Side-chain substitutions in a minibinder against a Rhizobium RelE/ParE toxin

The target is a RelE/ParE family toxin from a type II toxin-antitoxin system of an unclassified Rhizobium, and the starting design is a 65-residue minibinder.

Target: MKVVLTLKAASDLRAINDYISLTDPNAALSIVRRLRASMRALGDMPERFSVLPGYEETGLRRRVEGNHLIIYEISLGRVYIVHVVHGASDLEALLRGRGREQPSDGG

Starting binder: MSEIDKIFESVSKKLAKEFRDQGYSDKIINEALDILKEAKKKGGDPVSAVTEALIKFFNSDPEEQ

This is the structural model for those sequences.
């Protein structure tokens, strides 16, 4: 299955690199490479990782890689990488516009 | 060879091999290496240049030819 990096997730990766590379550029690159590999591997059996708790109706899922979460969804035969966040991030604040309280067809 | 030139050479070789192993065409690999060459000419950070290439070409499909 094709894995697509969204613009927001690409921005997340750039922010991770910018933040870490100020002090340890090799660590930043290592982390970005591992995240990229974990994202690309989602093309194989992408349903094997858990649906994001509290967001079941959205189809958002998560994969842990080190200290980061890869937030993704499966749509139209593709995997979309939606966000890459630090594991301590406030997911509800980050995902509010996409999630639990947004019935697109609820009327 | 300067320290930063050695770093650029090392990360370029790793990137080219990584993309080749992932099935990227020589065209995409060369475009990615051009990002590193431009960063070097501007005195930019070699590690950030690799990250930009990894992100920019994430969605590029291997060509079927």
């Amino acid at each position: 299955m094709k894995v697509v990096l969204t613009l927001k997730a690409a921005s997340d990766l750039r922010a991770i690199n910018d933040y870490i590379s100020l002090t340890d550029p090799n660590a930043a690159l290592s982390i970005v490479r591992r995240l990229r590999a974990s994202m690309r591997a989602l093309g194989d059996m992408p349903e094997r990782f858990s649906v994001l708790p509290g967001y079941e109706e959205t189809g958002l899922r998560r994969r842990v890689e080190g200290n980061h979460l890869i937030i993704y969804e499966i749509s139209l035969g593709r995997v979309y990488i939606v966000h890459v966040v630090h594991g301590a991030s406030d997911l509800e604040a980050l995902l509010r516009g996409r999630g639990r309280e947004q019935p697109s067809d609820g009327g | 060879m300067s320290e930063i030139d050695k770093i650029f050479e090392s990360v370029s070789k790793k990137l080219a091999k990584e993309f080749r192993d992932q099935g990227y065409s020589d065209k995409i690999i060369n475009e990615a290496l051009d990002i590193l060459k431009e960063a070097k000419k501007k005195g930019g950070d070699p590690v950030s240049a690799v990250t930009e290439a990894l992100i920019k070409f994430f969605n590029s499909d291997p060509e079927e030819q």

The site is mostly helical. Target residues A10, L13, P25, L29, V32 and M39 provide a nonpolar surface, which continues onto a strand at V3, V4 and L5. Around it lie the target's polar N17 and N26 and its basic K2, R14, R33, R36 and R40. The binder lays helix 3 along this surface, while helix 1 and the loop after it face target R33, R36 and R40.

All structures and binding effects here are computed estimates, presumably reasonable but not measured. Each round makes one or more substitutions in the reference, meaning the best binder so far, and compares the variant with it.

1. The F58M variant's affinity for the target is estimated to be lower than that of the reference. Near the end of binder helix 3, F58 rests against target V3, L5, R36, M39 and R40. Methionine keeps most of these neighbors but loses V3. A flexible chain probably fills this space between strand and helix less well than a broad, rigid ring. The binder keeps F58.

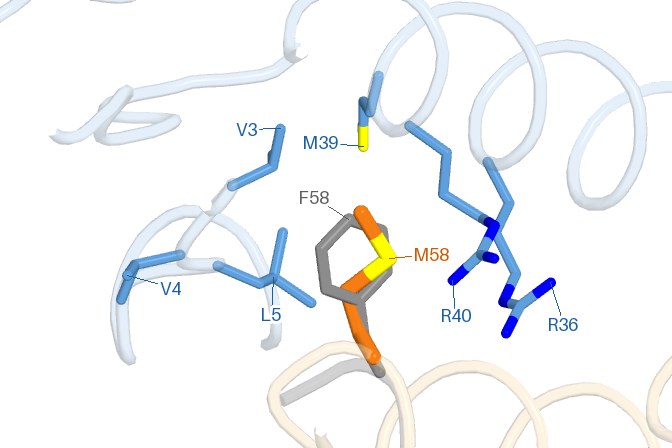
F58M beside target V3, V4, L5, R36, M39 and R40, with the old side chain in gray, the new one in orange and target residues in blue. Each close-up shows one of several predicted models, with close polar atoms joined by dashes; the description keeps to bonds found in a majority of the models.

2. With E18Q and F58A, predicted binding weakens greatly. In the reference, E18 of binder helix 1 forms a salt bridge with target R33. Glutamine removes that charge, and alanine removes the ring at binder position 58. The variant cannot be placed reliably on the target, so its contacts are unknown, and either loss could be responsible. Neither substitution is kept.

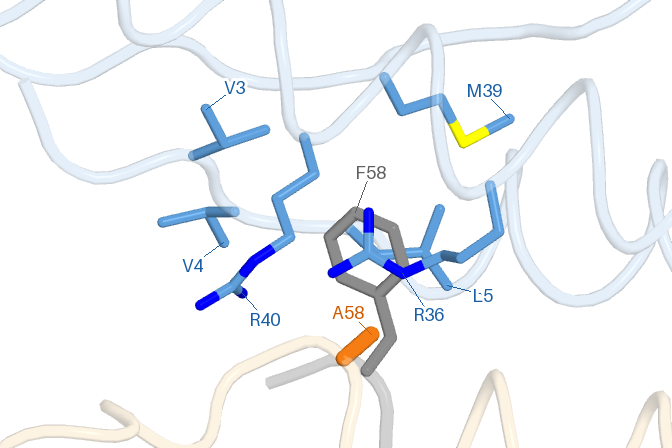
F58A with target V3, V4, L5, R36, M39 and R40.

3. The prediction flags E18Q, F58I and N59V for a possible large loss of affinity. Binder N59, at the end of helix 3, normally touches target V4 and L5 and hydrogen-bonds to the L5 backbone. A valine side chain cannot make that bond, and adjacent β-branched residues may also unsettle the helix. With no dependable model of the complex, these effects cannot be separated from the missing ring and charge. The reference stands.

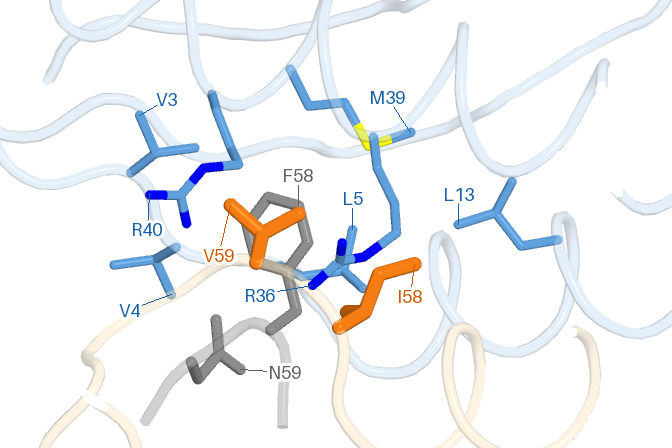
F58I and N59V with target V3, V4, L5, L13, R36, M39 and R40.

4. The D61S variant is estimated to have higher affinity than the reference. In the loop after binder helix 3, D61 forms a salt bridge with target K2, whereas serine only grazes target R40. Elsewhere, binder K14 no longer sits close to the like charge of target R33, and binder Y24 stops leaning on target R40. Relief of repulsion may help, and an exposed salt bridge may be worth little, but the contacts do not clearly explain the gain. D61S is carried forward.

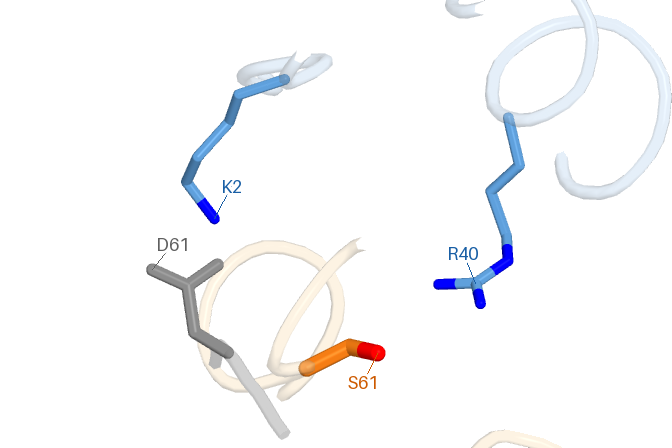
D61S with target K2 and R40.

5. With D45Q, modelled binding holds about steady. Binder D45, in the loop before helix 3, only brushes target P25, and glutamine finds no lasting partner. Binder K14 also moves back toward target R33, with no evident net cost. Position 45 seems too peripheral for this exchange to matter, and the reference is unchanged.

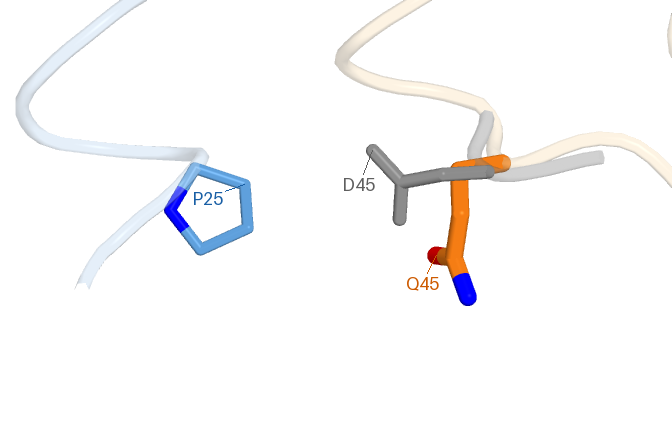
D45Q with target P25.

6. S48N is flagged as possibly neutral for predicted affinity. On binder helix 3, serine makes glancing contact with target N17, S21 and P25, and asparagine does the same with N17 and S21. One loosely engaged polar group apparently serves about as well as another. The binder keeps S48.

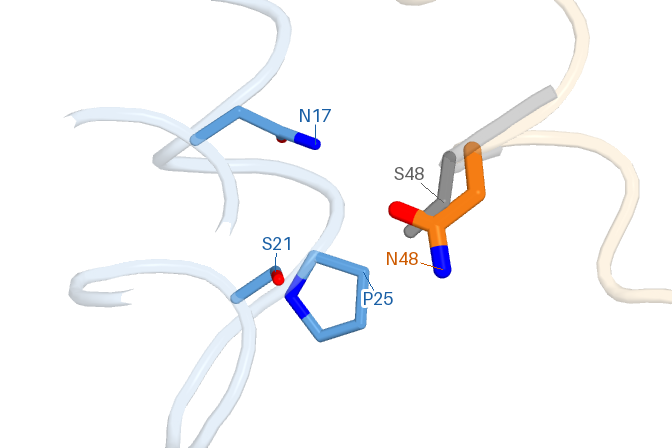
S48N with target N17, S21 and P25.

7. The estimated affinity of the N59A variant falls below that of the reference. Alanine gives up the contacts with target V4 and L5, including the hydrogen bond to the strand, and its backbone bonds to target R40 instead. Nearby, the binder's F57 backbone bonds to target R36, binder S60 meets target V3, and binder E64 pairs with target K2. These gains apparently do not replace an amide that secures the helix end to the strand, so N59 stays.

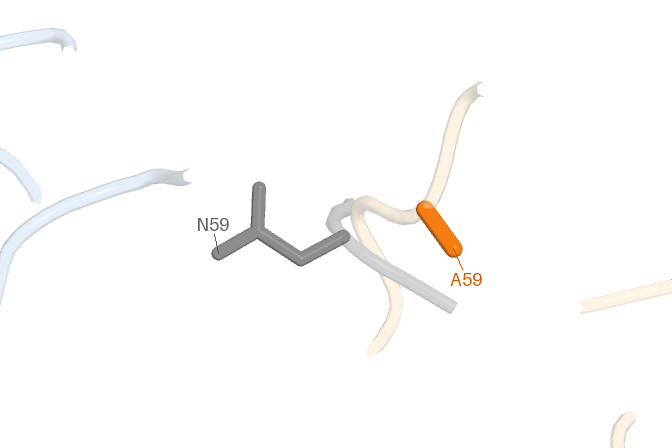
N59A, with the old binder laid onto the new pose and no target residue near enough to draw.

8. With E18N and T51K, binding is expected to weaken sharply. Binder T51 sits midway along helix 3 against target N17 and V32. Lysine would bring a long, positive side chain into a close-fitting part of an already basic site, while asparagine at binder position 18 gives up the salt bridge to target R33. Either could contribute, but no trustworthy arrangement emerges to distinguish them. Both are discarded.

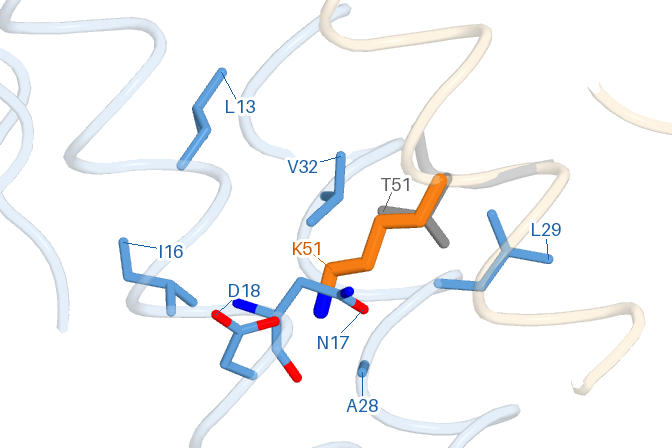
T51K, with the variant laid onto the earlier design's pose, among target L13, I16, N17, D18, A28, L29 and V32.

9. The prediction flags Q22E, V47Q and T51V for a possible gain in affinity. On binder helix 1, glutamate replaces a hydrogen bond to target R36 with salt bridges to R36 and R40. On helix 3, Q47 retains valine's contacts with target P25, N26 and L29 and adds a hydrogen bond to N26. Binder V51, with a methyl in place of threonine's hydroxyl, reaches target L29 as well as N17 and V32. Binder S48 also gains a hydrogen bond to target N17, although binder K14 again crowds target R33 and the binder's L54 backbone loses its bond to target R36. Each substitution is chemically plausible, but none is isolated. All three enter the reference.

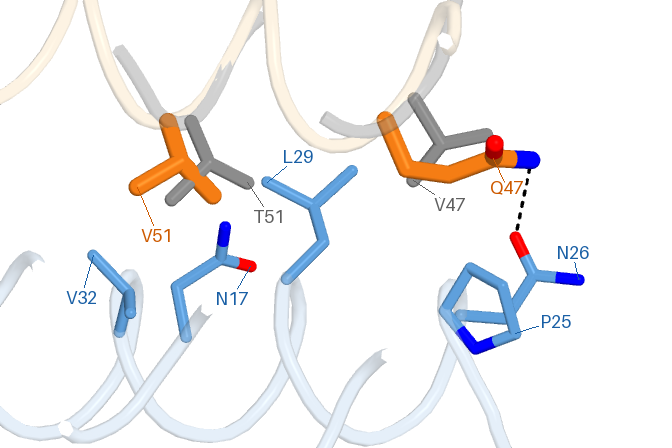
V47Q and T51V with target N17, P25, N26, L29 and V32.

10. The F19R and Q47I variant's affinity is estimated to be far lower than that of the reference. Isoleucine cannot supply the hydrogen bond from binder Q47 to target N26. Binder F19 scarcely reaches target R36, so its role may be to support helix 1 within the binder's fold, which arginine could disrupt. The complex is too uncertain to confirm either explanation, and the variant is dropped.

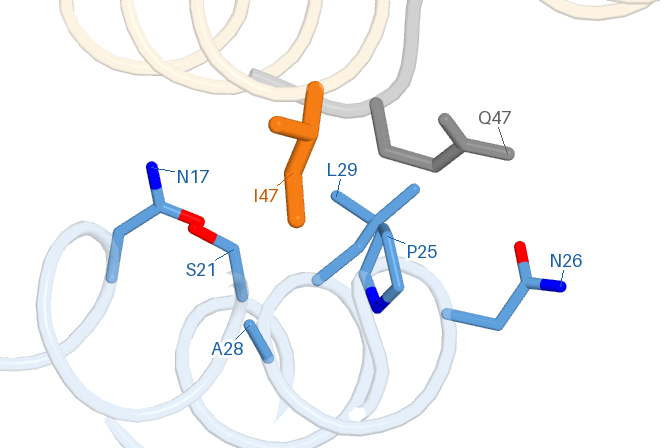
Q47I, with the variant laid onto the earlier design's pose, near target N17, S21, P25, N26, A28 and L29.

11. With E18Q, S48Q and E52F, computed binding weakens. Binder Q48 preserves the hydrogen bond to target N17. The salt bridges from binder E18 to target R33 and from binder E52, on helix 3, to target R14 both give way to faint contacts, and binder S61 loses a hydrogen bond to target R40. Removing acidic partners from an arginine-rich site is the likeliest cause, though the share of each is unknown. The reference is retained.

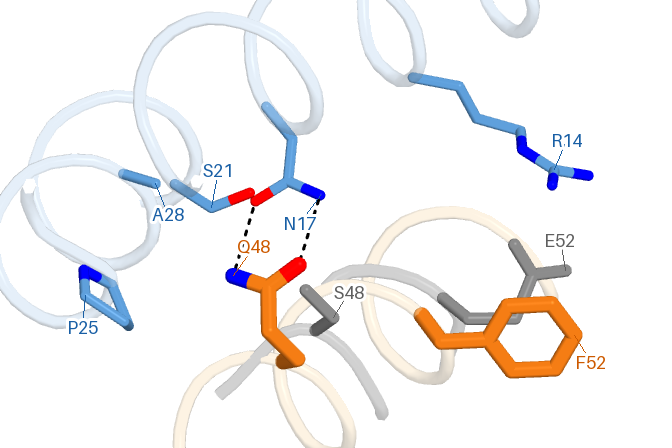
S48Q and E52F with target R14, N17, S21, P25 and A28.

12. I55E with F57R is flagged for a possible steep fall in predicted affinity. On binder helix 3, I55 nestles against target A10, L13 and R14, while F57 only skims target R40. Glutamate would put a charge on a largely nonpolar patch, a cost that nearby R14 may not repay, and arginine could repel R40. These remain inferences because the variant has no well-defined placement. Neither is adopted.

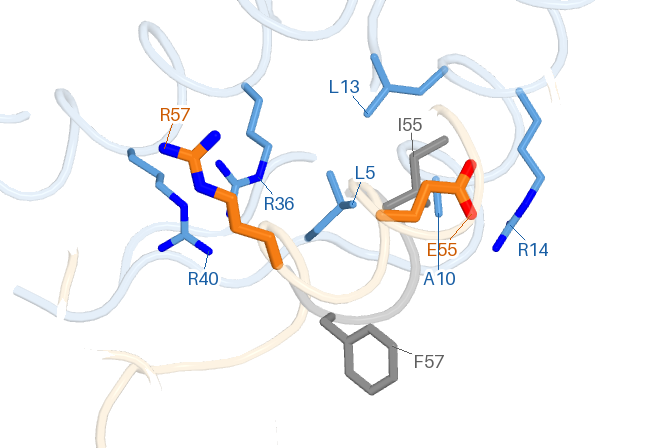
I55E and F57R, with the variant laid onto the earlier design's pose, near target L5, A10, L13, R14, R36 and R40.

13. The V51H and N59L variant is estimated to bind much more weakly than the reference. Histidine still meets target N17 and V32 but loses L29. Leucine, like alanine in round 7, leaves the target strand and bonds through its backbone to target R40. Binder Q47 no longer lies against target N26, and the links from binder S48 and E52 to target N17 and R14 disappear. New contacts from binder E22 and L54 to target R40 and R36, respectively, do not compensate. Helix 3 appears less well seated, and both substitutions are rejected.

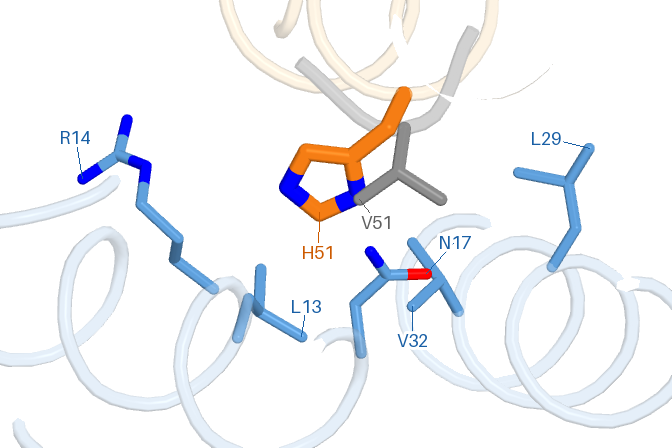
V51H with target L13, R14, N17, L29 and V32.

14. With E22W and D45S, predicted binding improves. Binder position 22 exchanges its salt bridges to target R36 and R40 for an indole ring lying against R36. Binder Y24 loses its hydrogen bonds to those arginines, and binder L54 eases away from target R36. Binder S45, like the aspartate before it, only brushes target P25. Aromatic rings can interact favorably with arginine, which makes tryptophan a plausible source of the gain, but the round does not separate the two substitutions. Both are carried forward.

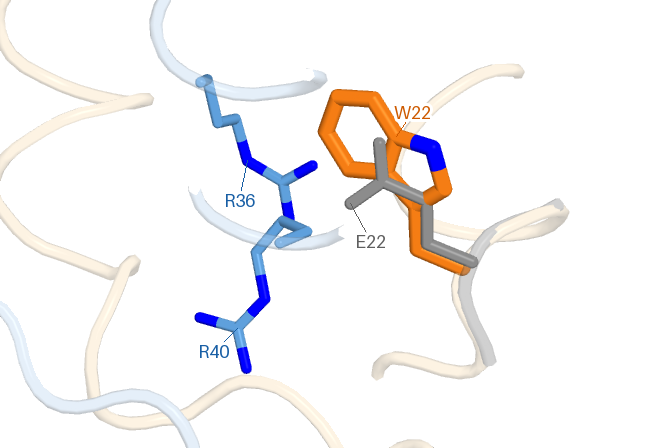
E22W with target R36 and R40.

15. The prediction flags K14A and E63N for a possible loss of affinity. Position 63, in the binder's tail, has no persistent target contact before or after. Alanine in helix 1 removes the like-charge encounter between binder K14 and target R33, but also removes their packing, while binder L54 regains contact with target R36. Lysine's long chain may be worth more than its charge costs, or the tail's negative charge may help at a distance. The binder keeps both original residues.

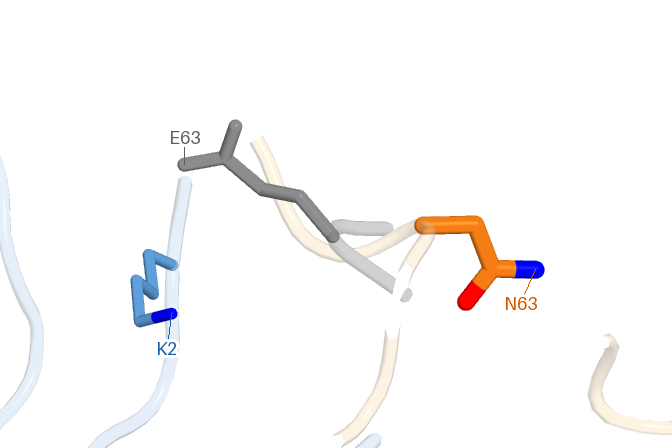
E63N with target K2.

16. The affinity of the L15F, Y24A and I55W variant is estimated to be far below that of the reference. Binder L15, in helix 1, and Y24, in the following loop, make only marginal contact with target R33 and R36, respectively. Tryptophan may be too bulky for the patch at target A10, L13 and R14, but the other substitutions could also disturb the binder's fold. No reliable complex is obtained, and the reference stands.

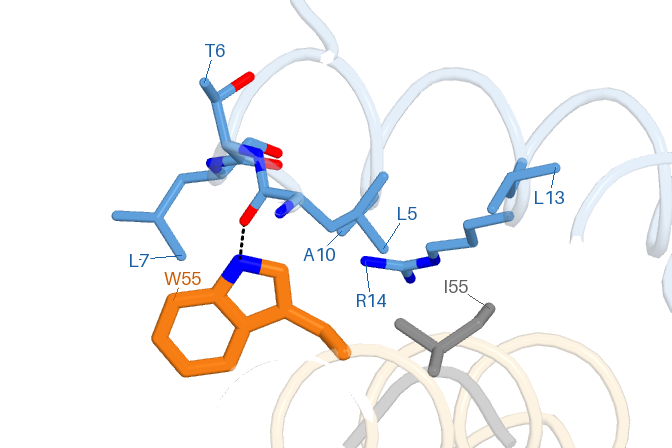
I55W with target L5, T6, L7, A10, L13 and R14.

17. With E18L and L54F, modelled binding weakens. Binder L18 lies against target L29 and R33 but cannot form the salt bridge. On binder helix 3, the lightly engaged L54 becomes a ring pressed against target L13, V32 and R36. The whole binder shifts: its V11 meets target P25, its K14 leaves target R33 for N26 and L29, and its Q47 loses the hydrogen bond to target N26. The added nonpolar contact seems to come at the expense of the earlier fit, and the pair is not kept.

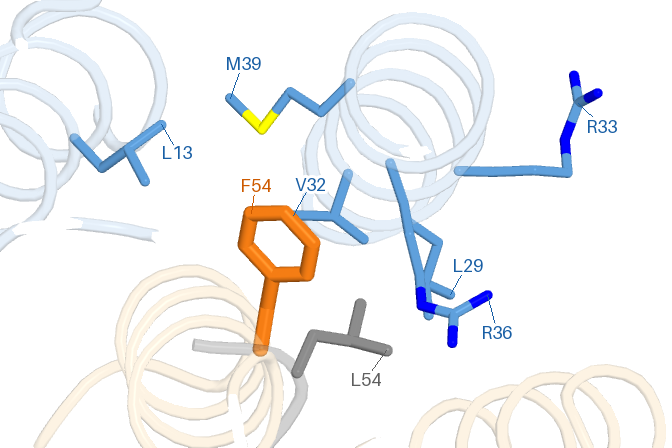
L54F with target L13, L29, V32, R33, R36 and M39.

18. W22Q, V51T and S61D, which restore starting residues, are flagged for a possible drop in predicted affinity. Binder Q22 and T51 hydrogen-bond to target R36 and N17, respectively, and binder Y24 recovers its bonds to target R36 and R40. However, the ring against target R36, the valine contact with target L29 and a bond from the binder's F58 backbone to target R40 are lost, and binder D61 hardly reaches target K2. The result agrees with rounds 4, 9 and 14 and suggests that these hydrogen bonds do not make up for the lost packing. The reference is unchanged.

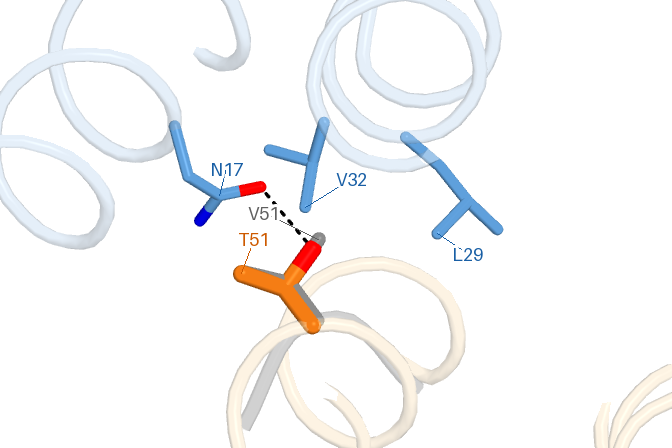
V51T with target N17, L29 and V32.

The best design is the reference established in round 14. It differs from the start by Q22W, D45S, V47Q, T51V and D61S, has a confidently modelled interface, and is predicted to bind far better.

Final binder: MSEIDKIFESVSKKLAKEFRDWGYSDKIINEALDILKEAKKKGGSPQSAVVEALIKFFNSSPEEQ

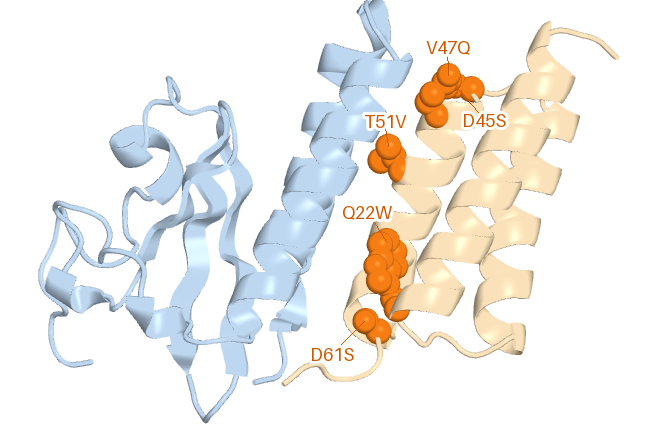
The whole final complex, with the target in pale blue, the binder in pale orange and the side chains that differ from the start as orange spheres.

The predictions favor a binder whose helix 3 carries the interface with closely fitted side chains. The clearest evidence, from single substitutions, supports phenylalanine at binder position 58 between the target's strand and helix, asparagine at 59 to bond with the backbone of target L5, and serine over aspartate at 61. Combined substitutions suggest a compact valine at 51 against target L29 and V32, isoleucine at 55 against target A10 and L13, and glutamine at 47 to bond with target N26.

Around this core, the predictions favor partners for the target's arginines: glutamate at binder positions 18 and 52 for target R33 and R14, and tryptophan at 22 for target R36. They disfavor variants that remove those acids, put charged or bulky residues at binder positions 51 or 55, enlarge 54, or introduce arginine at 19 or 57, although each of these warnings rests on substitutions made in combination.